# Nanobody against acylphosphatase: what does the interface respond to?

## The target and its site

The target is acylphosphatase, a small enzyme that hydrolyses acyl phosphates; the chain used here may be one domain of it. The binder is a nanobody, a single antibody domain that reaches its target mostly through three loops, CDR1 to CDR3. Both chains are numbered sequentially from their first residue.

Target sequence: MREMAAIVRGRVQGVWFRGWTRETARAIGATGWVRNLPDGTVEILAHGTDAQLDQLEAALWQGPPLARVTAIESRRADTDAPLPDFSVRR

Starting nanobody: DVQLVESGGGLVQAGGSLRLSCAASGFTFSDYWMYWGRQAPGKGREWVSGISEDGVRTAYASSVKGRFTISRDNAKNTLYLQMNNLKPEDTALYYCVKLLIKPGQIPPPGANLLYWGQGTQVTVSS

Backbone model:
């Protein structure tokens, strides 16, 4: 199992990005969480296979219709403790 | 019969430039977001840049923003990546990638969302 930590930049808050990310991740089969940060970015922690994380990250680049993603910074590492579900955090 | 054929890779000195192309066929190119991904030796794949179906919206990995420019020519069914100020860490196999979902679509469970080309090698010497 792999862990992806990502920061998504652009017009990504107030555009249903977190809800859309949760539903998309659940459909792919990735687990983790998504939250808004005070600087206007969205932070994601995701667990899955490299194939699942590749798909999730590509979807994040597109985003929901009202979002305008301009950059993603991400990193991956191995994990032995994947989260059981995908949630929205505060 | 989807085909994505990358070209334009090669060996270049640090600080140099390359332009990658991807010829697309077997689908309506102008309906889909397109991406460049890359894989460095001994590392996993990473996303480099994405571009919307009409070419208006672009996004970049932070490591390449300001140096790389994605573009597309929908009349020629071709995706491009202009790479400037290349660094040794940009050395990778570069892939053209098609996303199979429409903007805002939630994918069906278990769907494979990505179609990858064979890749073109970029090697940046120091």
């Amino acid at each position: 199992m792999r862990e992806m930590a990502a920061i998504v930049r652009g017009r990504v808050q107030g555009v249903w990005f977190r809800g859309w990310t949760r539903e998309t991740a659940r459909a792919i089969g990735a687990t983790g969480w998504v939250r808004n940060l005070p600087d206007g970015t969205v932070e994601i922690l995701a667990h899955g296979t490299d194939a699942q994380l590749d798909q999730l990250e590509a979807a994040l680049w597109q985003g929901p219709p009202l979002a305008r993603v301009t950059a993603i910074e991400s990193r991956r590492a191995d994990t032995d403790a994947p989260l059981p579900d995908f949630s929205v955090r505060r | 019969d989807v085909q994505l054929v990358e070209s334009g890779g090669g060996l270049v000195q640090a600080g140099g430039s390359l332009r990658l192309s991807c010829a697309a066929s077997g689908f309506t190119f102008s309906d889909y977001w397109m991406y460049w991904g890359r894989q460095a030796p001994g590392k996993g794949r990473e996303w480099v840049s994405g571009i919307s179906e009409d070419g208006v919206r672009t996004a970049y990995a932070s490591s390449v923003k300001g140096r790389f420019t994605i573009s597309r020519d929908n009349a020629k069914n071709t995706l491009y990546l202009q790479m400037n100020n290349l660094k040794p860490e940009d050395t990778a196999l570069y892939y053209c990638v098609k996303l199979l979902i429409k903007p805002g679509q939630i994918p069906p469970p278990g769907a494979n969302l990505l179609y990858w080309g064979q890749g073109t090698q970029v090697t940046v010497s120091s």

The site combines two target helices, a loop and a strand. One helix offers W20, E23, T24, A27 and I28. The other offers D54, Q55, E57, A58, W61 and Q62, and leads into a loop with P65, A67 and R68, then a strand edge at V69, T70 and A71. It is a largely greasy surface, with W61 as its big aromatic feature and R68 as a positive charge at the side.

In the starting nanobody, W33 and Y35 (CDR1), W47 (framework) and A59 (CDR2) surround the target's W61. CDR3 runs along both helices, with I106 and P107 on the W20 helix and L113 and L114 near Q55.

Everything below, structures and outcomes alike, is computed: each verdict on binding is a prediction from a modelled interface, not a measurement. "The parent" means the best design so far, initially the starting nanobody.

## CDR1 and the CDR3 loop against the two helices

The first variant combines W33V and L99I. In the parent, W33 rests against the target's W61 and Q62, while L99 touches A58 and Q62. The pair is predicted to bind much worse, so the parent stays. V33 keeps Q62 but loses W61, and I99 shifts to A58 and A59. The smaller, non-aromatic V33 probably covers W61 poorly, though the pair can't separate the two effects.

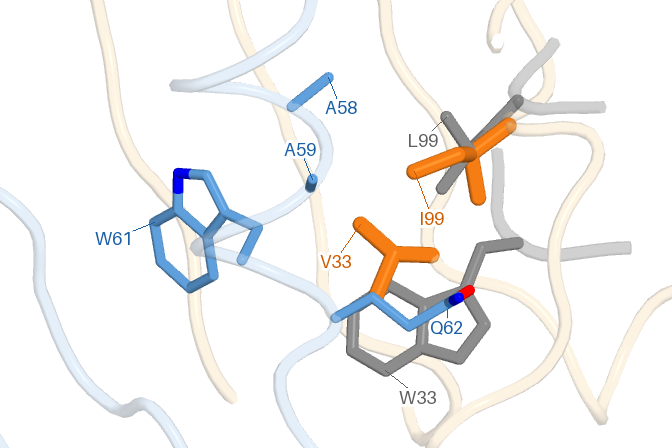
Close-up of W33V and L99I near target residues A58, A59, W61 and Q62, with old side chains gray, new ones orange and the target's residues blue. In every panel, a dashed line is a polar contact in that particular model; the discussion ignores those that don't recur across predictions.

Next come Y35Q and I106V. Y35's side chain hydrogen-bonds to the backbone of the target's A58 and also contacts A58 and W61; I106 lies against W20 and E23. The calculation disfavors this variant, and the parent is kept. Q35 retains the hydrogen bond but not the W61 contact, and V106 touches W16 and E23 instead. A polar side chain is likely a poor substitute beside W61, but the smaller V106 may contribute too.

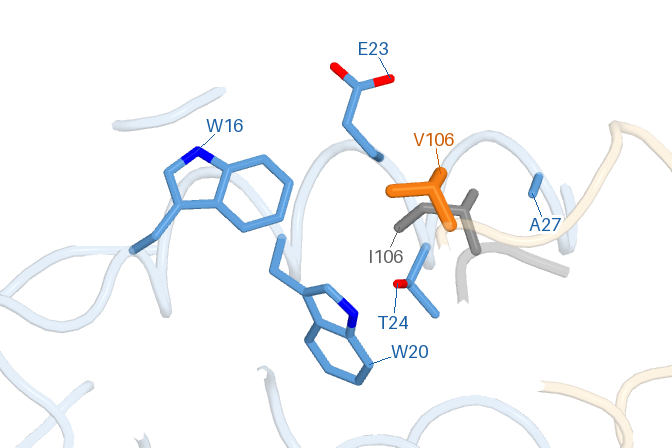
Close-up of I106V near target residues W16, W20, E23, T24 and A27.

W33Y is tried alone, again replacing the tryptophan that touches the target's W61 and Q62. It is predicted to bind more weakly, and the parent remains. Y33 contacts only Q62 here. Tyrosine is still aromatic but smaller than tryptophan, which may explain the lost W61 contact.

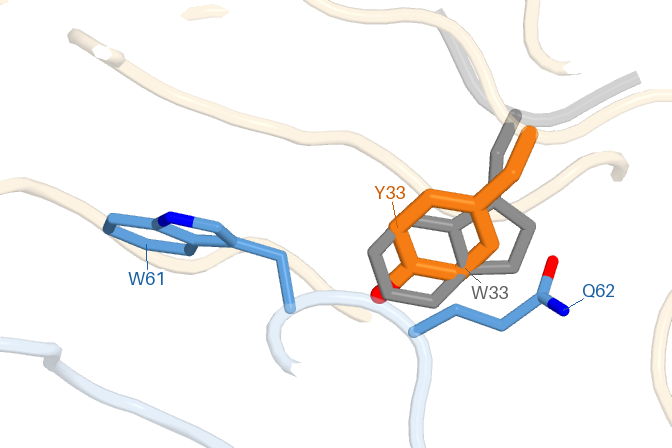
Close-up of W33Y near target residues W61 and Q62.

## The CDR2 arginine and the CDR3 turn

Now R57S and P107D together. R57 hydrogen-bonds through its side chain to the backbone of the target's A67 and lies along R68, despite their like charges. P107 sits against T24 and A27 on the first helix. The predicted effect is strongly negative, so neither swap is carried forward. The model gives no reliable placement for this variant, so its new contacts can't be read. The charged D107 may suit the T24/A27 surface less well than proline, but the contacts can't confirm that.

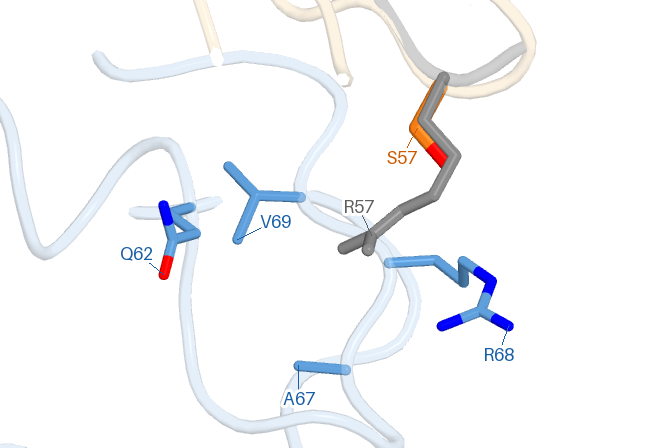
Close-up of R57S, with the variant laid onto the earlier design's pose, near target residues Q62, A67, R68 and V69.

P107S and P109F change the same turn. P107 has the T24 and A27 contacts just described; P109 only grazes the target's A27. This variant is predicted to destabilize the complex, and the parent stays. S107 has just a light touch on A27 and I28, while F109 reaches G29. Elsewhere, I106 loses W20 and E23, and L99 loses Q62. The added aromatic ring finds a contact, but it apparently doesn't make up for those losses.

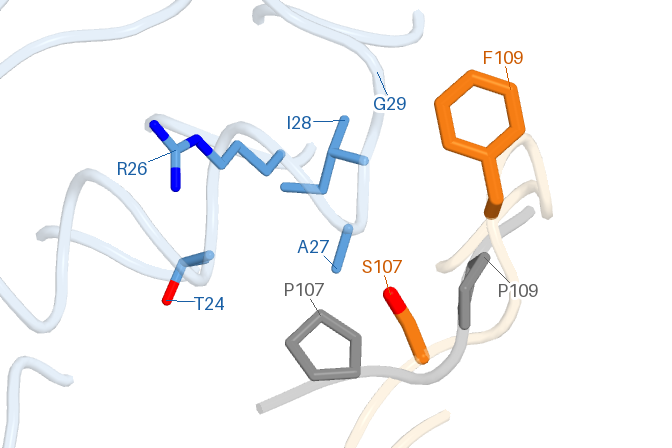
Close-up of P107S and P109F near target residues T24, R26, A27, I28 and G29.

In K102R plus I106N, K102 merely brushes the target's Q62, whereas I106 fills the spot by W20 and E23. The pair is predicted to bind worse and is dropped. R102 behaves much like K102, but N106 has no lasting contact with the target. Polar asparagine is probably a weak match for W20, although the pairing leaves some doubt.

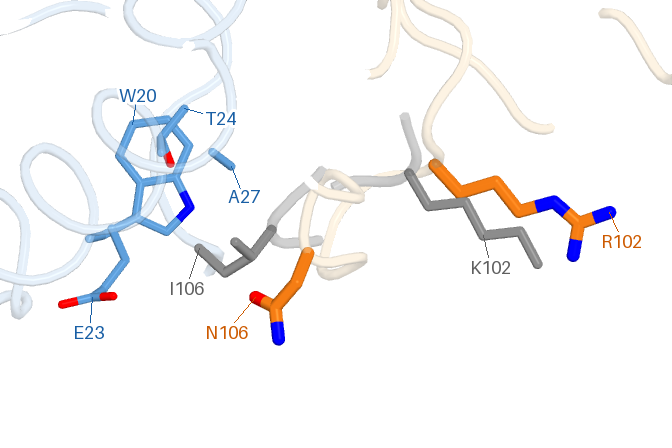
Close-up of K102R and I106N near target residues W20, E23, T24 and A27.

## CDR2 position 59 at the strand edge

A59L is a single swap in CDR2. The small A59 touches the target's W61 and T70. The variant is predicted to bind far more tightly, and it becomes the new parent. L59 keeps both contacts and adds V69. The larger greasy side chain likely buries more of this hydrophobic edge, and because nothing else changed, the gain belongs to this swap.

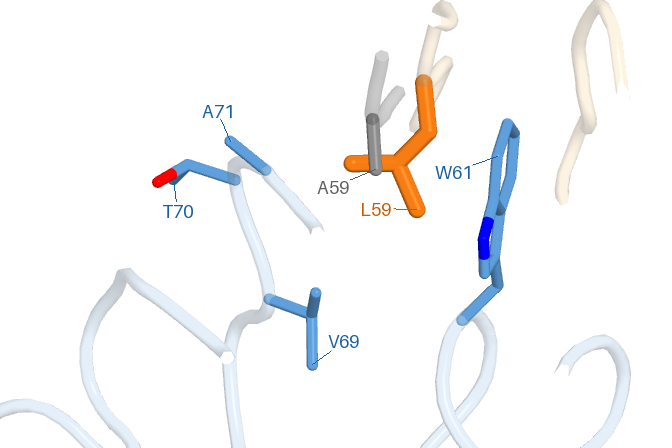
Close-up of A59L near target residues W61, V69, T70 and A71.

On that parent, L59A is combined with G110I. L59 spans the target's W61, V69 and T70; G110, in CDR3, shares a backbone-to-backbone hydrogen bond with A27. This variant is heavily disfavored by the calculation, and the parent keeps L59 and G110. A59 touches only W61, while I110 preserves the backbone bond. Loss of greasy contact at 59 is a likely contributor, though a cost from the bulkier I110 can't be excluded.

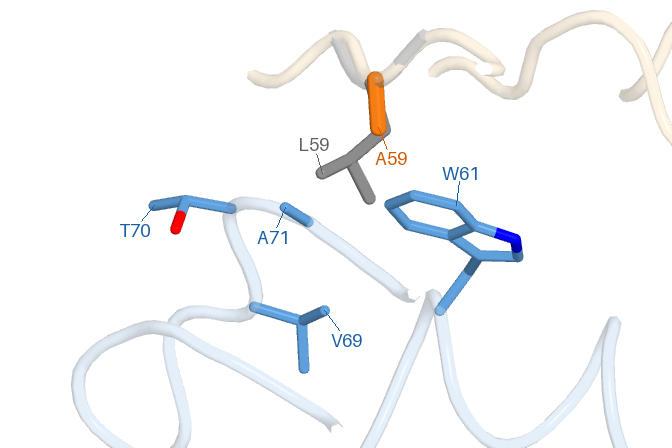
Close-up of L59A near target residues W61, V69, T70 and A71.

I106V returns, this time with G110T. In the current parent, I106 touches the target's W16, W20 and E23, and G110 still has its backbone bond to A27. The predicted effect is negative, and the parent is unchanged. V106 keeps only E23, and T110 has no stable contact. A shorter side chain at 106 and a lost hydrogen bond at 110 both plausibly matter; their shares are unknown.

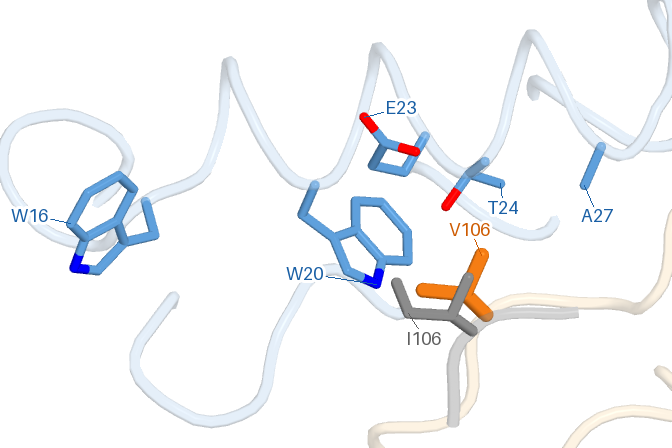
Close-up of I106V near target residues W16, W20, E23, T24 and A27.

L59I tests another greasy side chain of the same size, alone, where L59 covers the target's W61, V69 and T70. It is predicted to bind about as well as the parent, which therefore stays with leucine. I59 holds W61 and V69 but not T70. Similar size and greasiness probably explain the near tie.

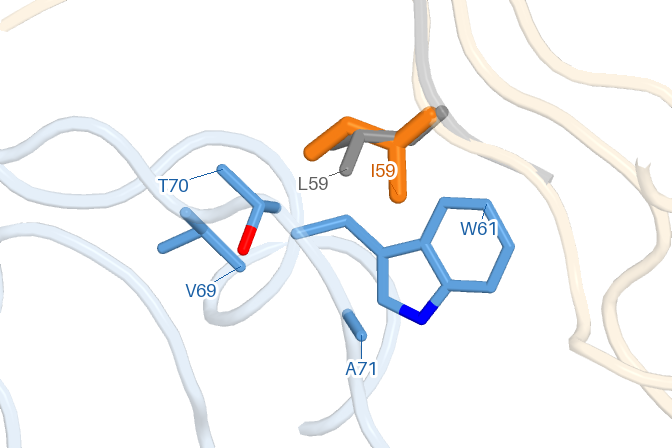
Close-up of L59I near target residues W61, V69, T70 and A71.

Y35R and P109Y are made together. Y35 still bonds to the backbone of the target's A58 and contacts A58 and W61; P109 only skims A27. The variant is predicted to bind much more weakly, so both swaps are discarded. R35 touches W61 alone, and Y109 gains R26 and A27. Meanwhile W33 loses W61 and L59 loses V69. A positive charge probably fits badly in this greasy area, and the new contacts at 109 don't rescue the pair.

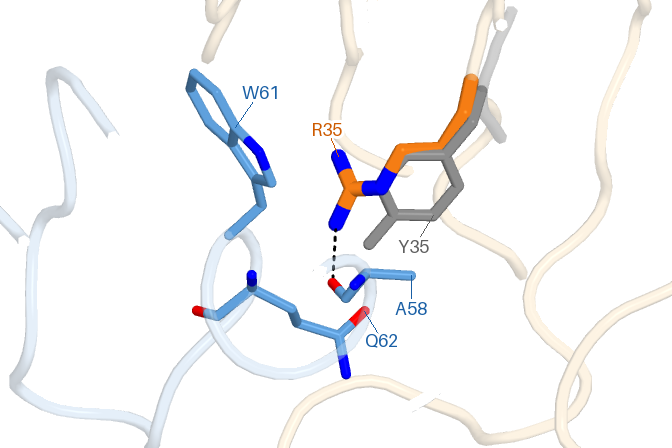
Close-up of Y35R near target residues A58, W61 and Q62.

R57K with L59V alters two CDR2 neighbors. R57 lies along the target's R68, and L59 covers W61, V69 and T70. The calculation disfavors the pair, and the parent is retained. K57 still contacts R68, while V59 touches W61, V69 and A71. Valine is smaller than leucine, which may cost some burial, but the contacts remain similar and don't clearly explain the result.

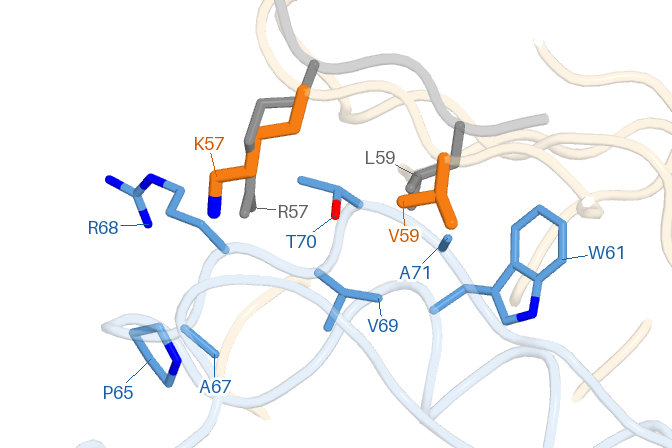
Close-up of R57K and L59V near target residues W61, P65, A67, R68, V69, T70 and A71.

## The center around W61, and the end of CDR3

Y35L and A111L put leucine at two positions. Y35 has its side-chain bond to the backbone of the target's A58, plus contacts with A58 and W61; A111 just grazes A27 and Q55. The pair is predicted to bind better and becomes the new parent. L35 gives up the hydrogen bond and the W61 contact, keeping A58. L111 remains at the margin, near Q55, and I101 gains a backbone hydrogen bond to Q62. Greasy L35 may suit A58 well, but the pair doesn't show which swap helps.

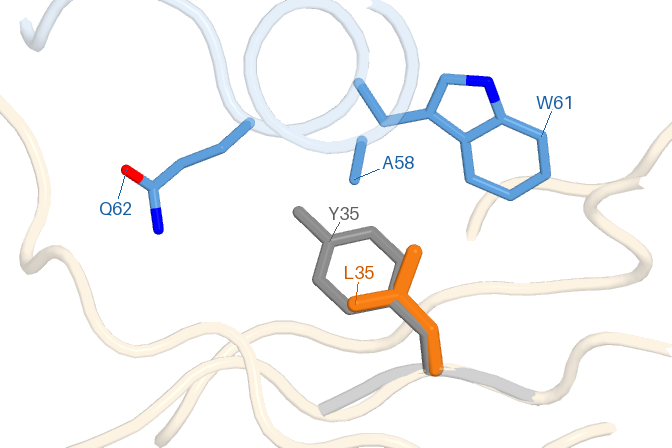
Close-up of Y35L near target residues A58, W61 and Q62.

W33Y is revisited on this parent, now with N112Y. W33 touches the target's W61 and Q62; N112 has only a glancing contact with Q55. This variant is predicted to stabilize the complex, and both swaps are carried forward. Y33 now contacts W61 and Q62 and hydrogen-bonds through its side chain to W61's backbone. Y112 settles against Q55, L35 gains W61, and P103 gains P65. Tyrosine can combine aromatic contact with a hydrogen bond, a plausible benefit, though Y112 may share the credit.

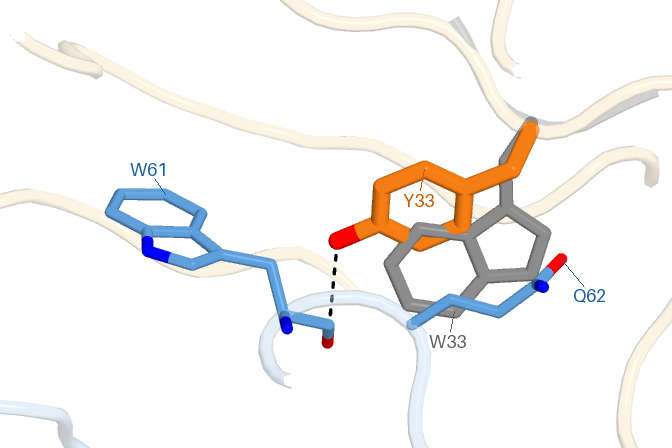
Close-up of W33Y near target residues W61 and Q62.

Then Y33I and R57N. Y33 has the W61 bond and contacts just described, and R57 lies along the target's R68. The pair is predicted to bind worse, leaving the parent in place. I33 touches only Q62, N57 scarcely reaches R68, and P103 loses P65. Isoleucine has neither an aromatic ring nor a polar group to replace what Y33 offers, a likely part of the loss.

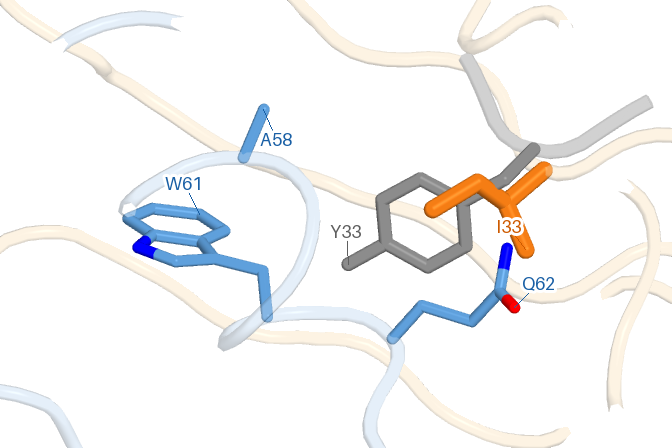
Close-up of Y33I near target residues A58, W61 and Q62.

L35Y and L59A restore the starting residues at both positions. L35 touches the target's A58 and W61; L59 spans W61, V69, T70 and A71. The predicted effect is strongly negative, so the parent keeps both leucines. Y35 recovers its bond to A58's backbone, but A59 loses A71, and I101 loses its backbone bond to Q62. The smaller A59 probably buries less greasy surface, and the regained bond doesn't compensate.

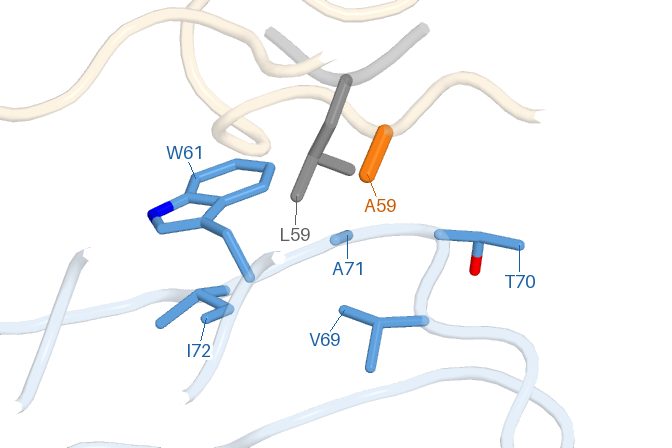
Close-up of L59A near target residues W61, V69, T70, A71 and I72.

## The best design, and what this target wants

The overall best is the parent that survives that comparison. It carries W33Y, Y35L, A59L, A111L and N112Y, and is predicted to bind far better than the starting nanobody.

Best design: DVQLVESGGGLVQAGGSLRLSCAASGFTFSDYYMLWGRQAPGKGREWVSGISEDGVRTLYASSVKGRFTISRDNAKNTLYLQMNNLKPEDTALYYCVKLLIKPGQIPPPGLYLLYWGQGTQVTVSS

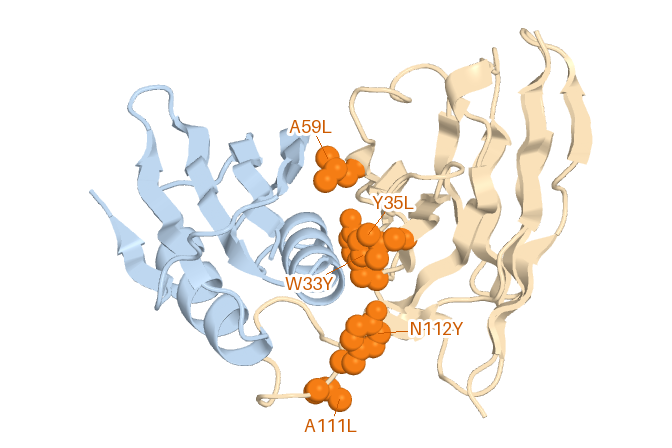
The whole final complex, with the target pale blue, the binder pale orange and the side chains that differ from the start as orange spheres.

The predictions most clearly favor a large greasy side chain at binder position 59, against the target's W61 and the V69–A71 strand edge. Leucine and isoleucine come out about equal, and alanine is much less favorable than leucine. Valine also looks weaker, but it was only tested alongside R57K.

Around W61, position 35 favors leucine over glutamine, arginine or tyrosine, although each comparison included another swap. Keeping the bond to A58's backbone is not enough by itself. Position 33 favors an aromatic residue over valine or isoleucine, with similar caution. Tyrosine there depends on context: it is worse alone in the starting nanobody, but part of a favorable pair later.

Along the W20 helix, the predictions favor keeping I106 as a greasy contact, P107 beside T24 and A27, and G110 with its backbone bond to A27. Replacements at these positions all appear in unfavorable pairs, so their individual costs are uncertain. Aromatic swaps at 109 gain contacts without a predicted benefit, while tyrosine at 112, beside Q55, belongs to a favorable pair.

R57 is a reminder not to judge by charge alone. It sits near the target's like-charged R68, yet serine, lysine and asparagine all occur in disfavored pairs, so keeping arginine is the cautious choice. Overall, the predictions favor filling the W61 and strand-edge surface with well-sized greasy or aromatic side chains, and avoiding small residues at 59 or polar and charged ones at 35.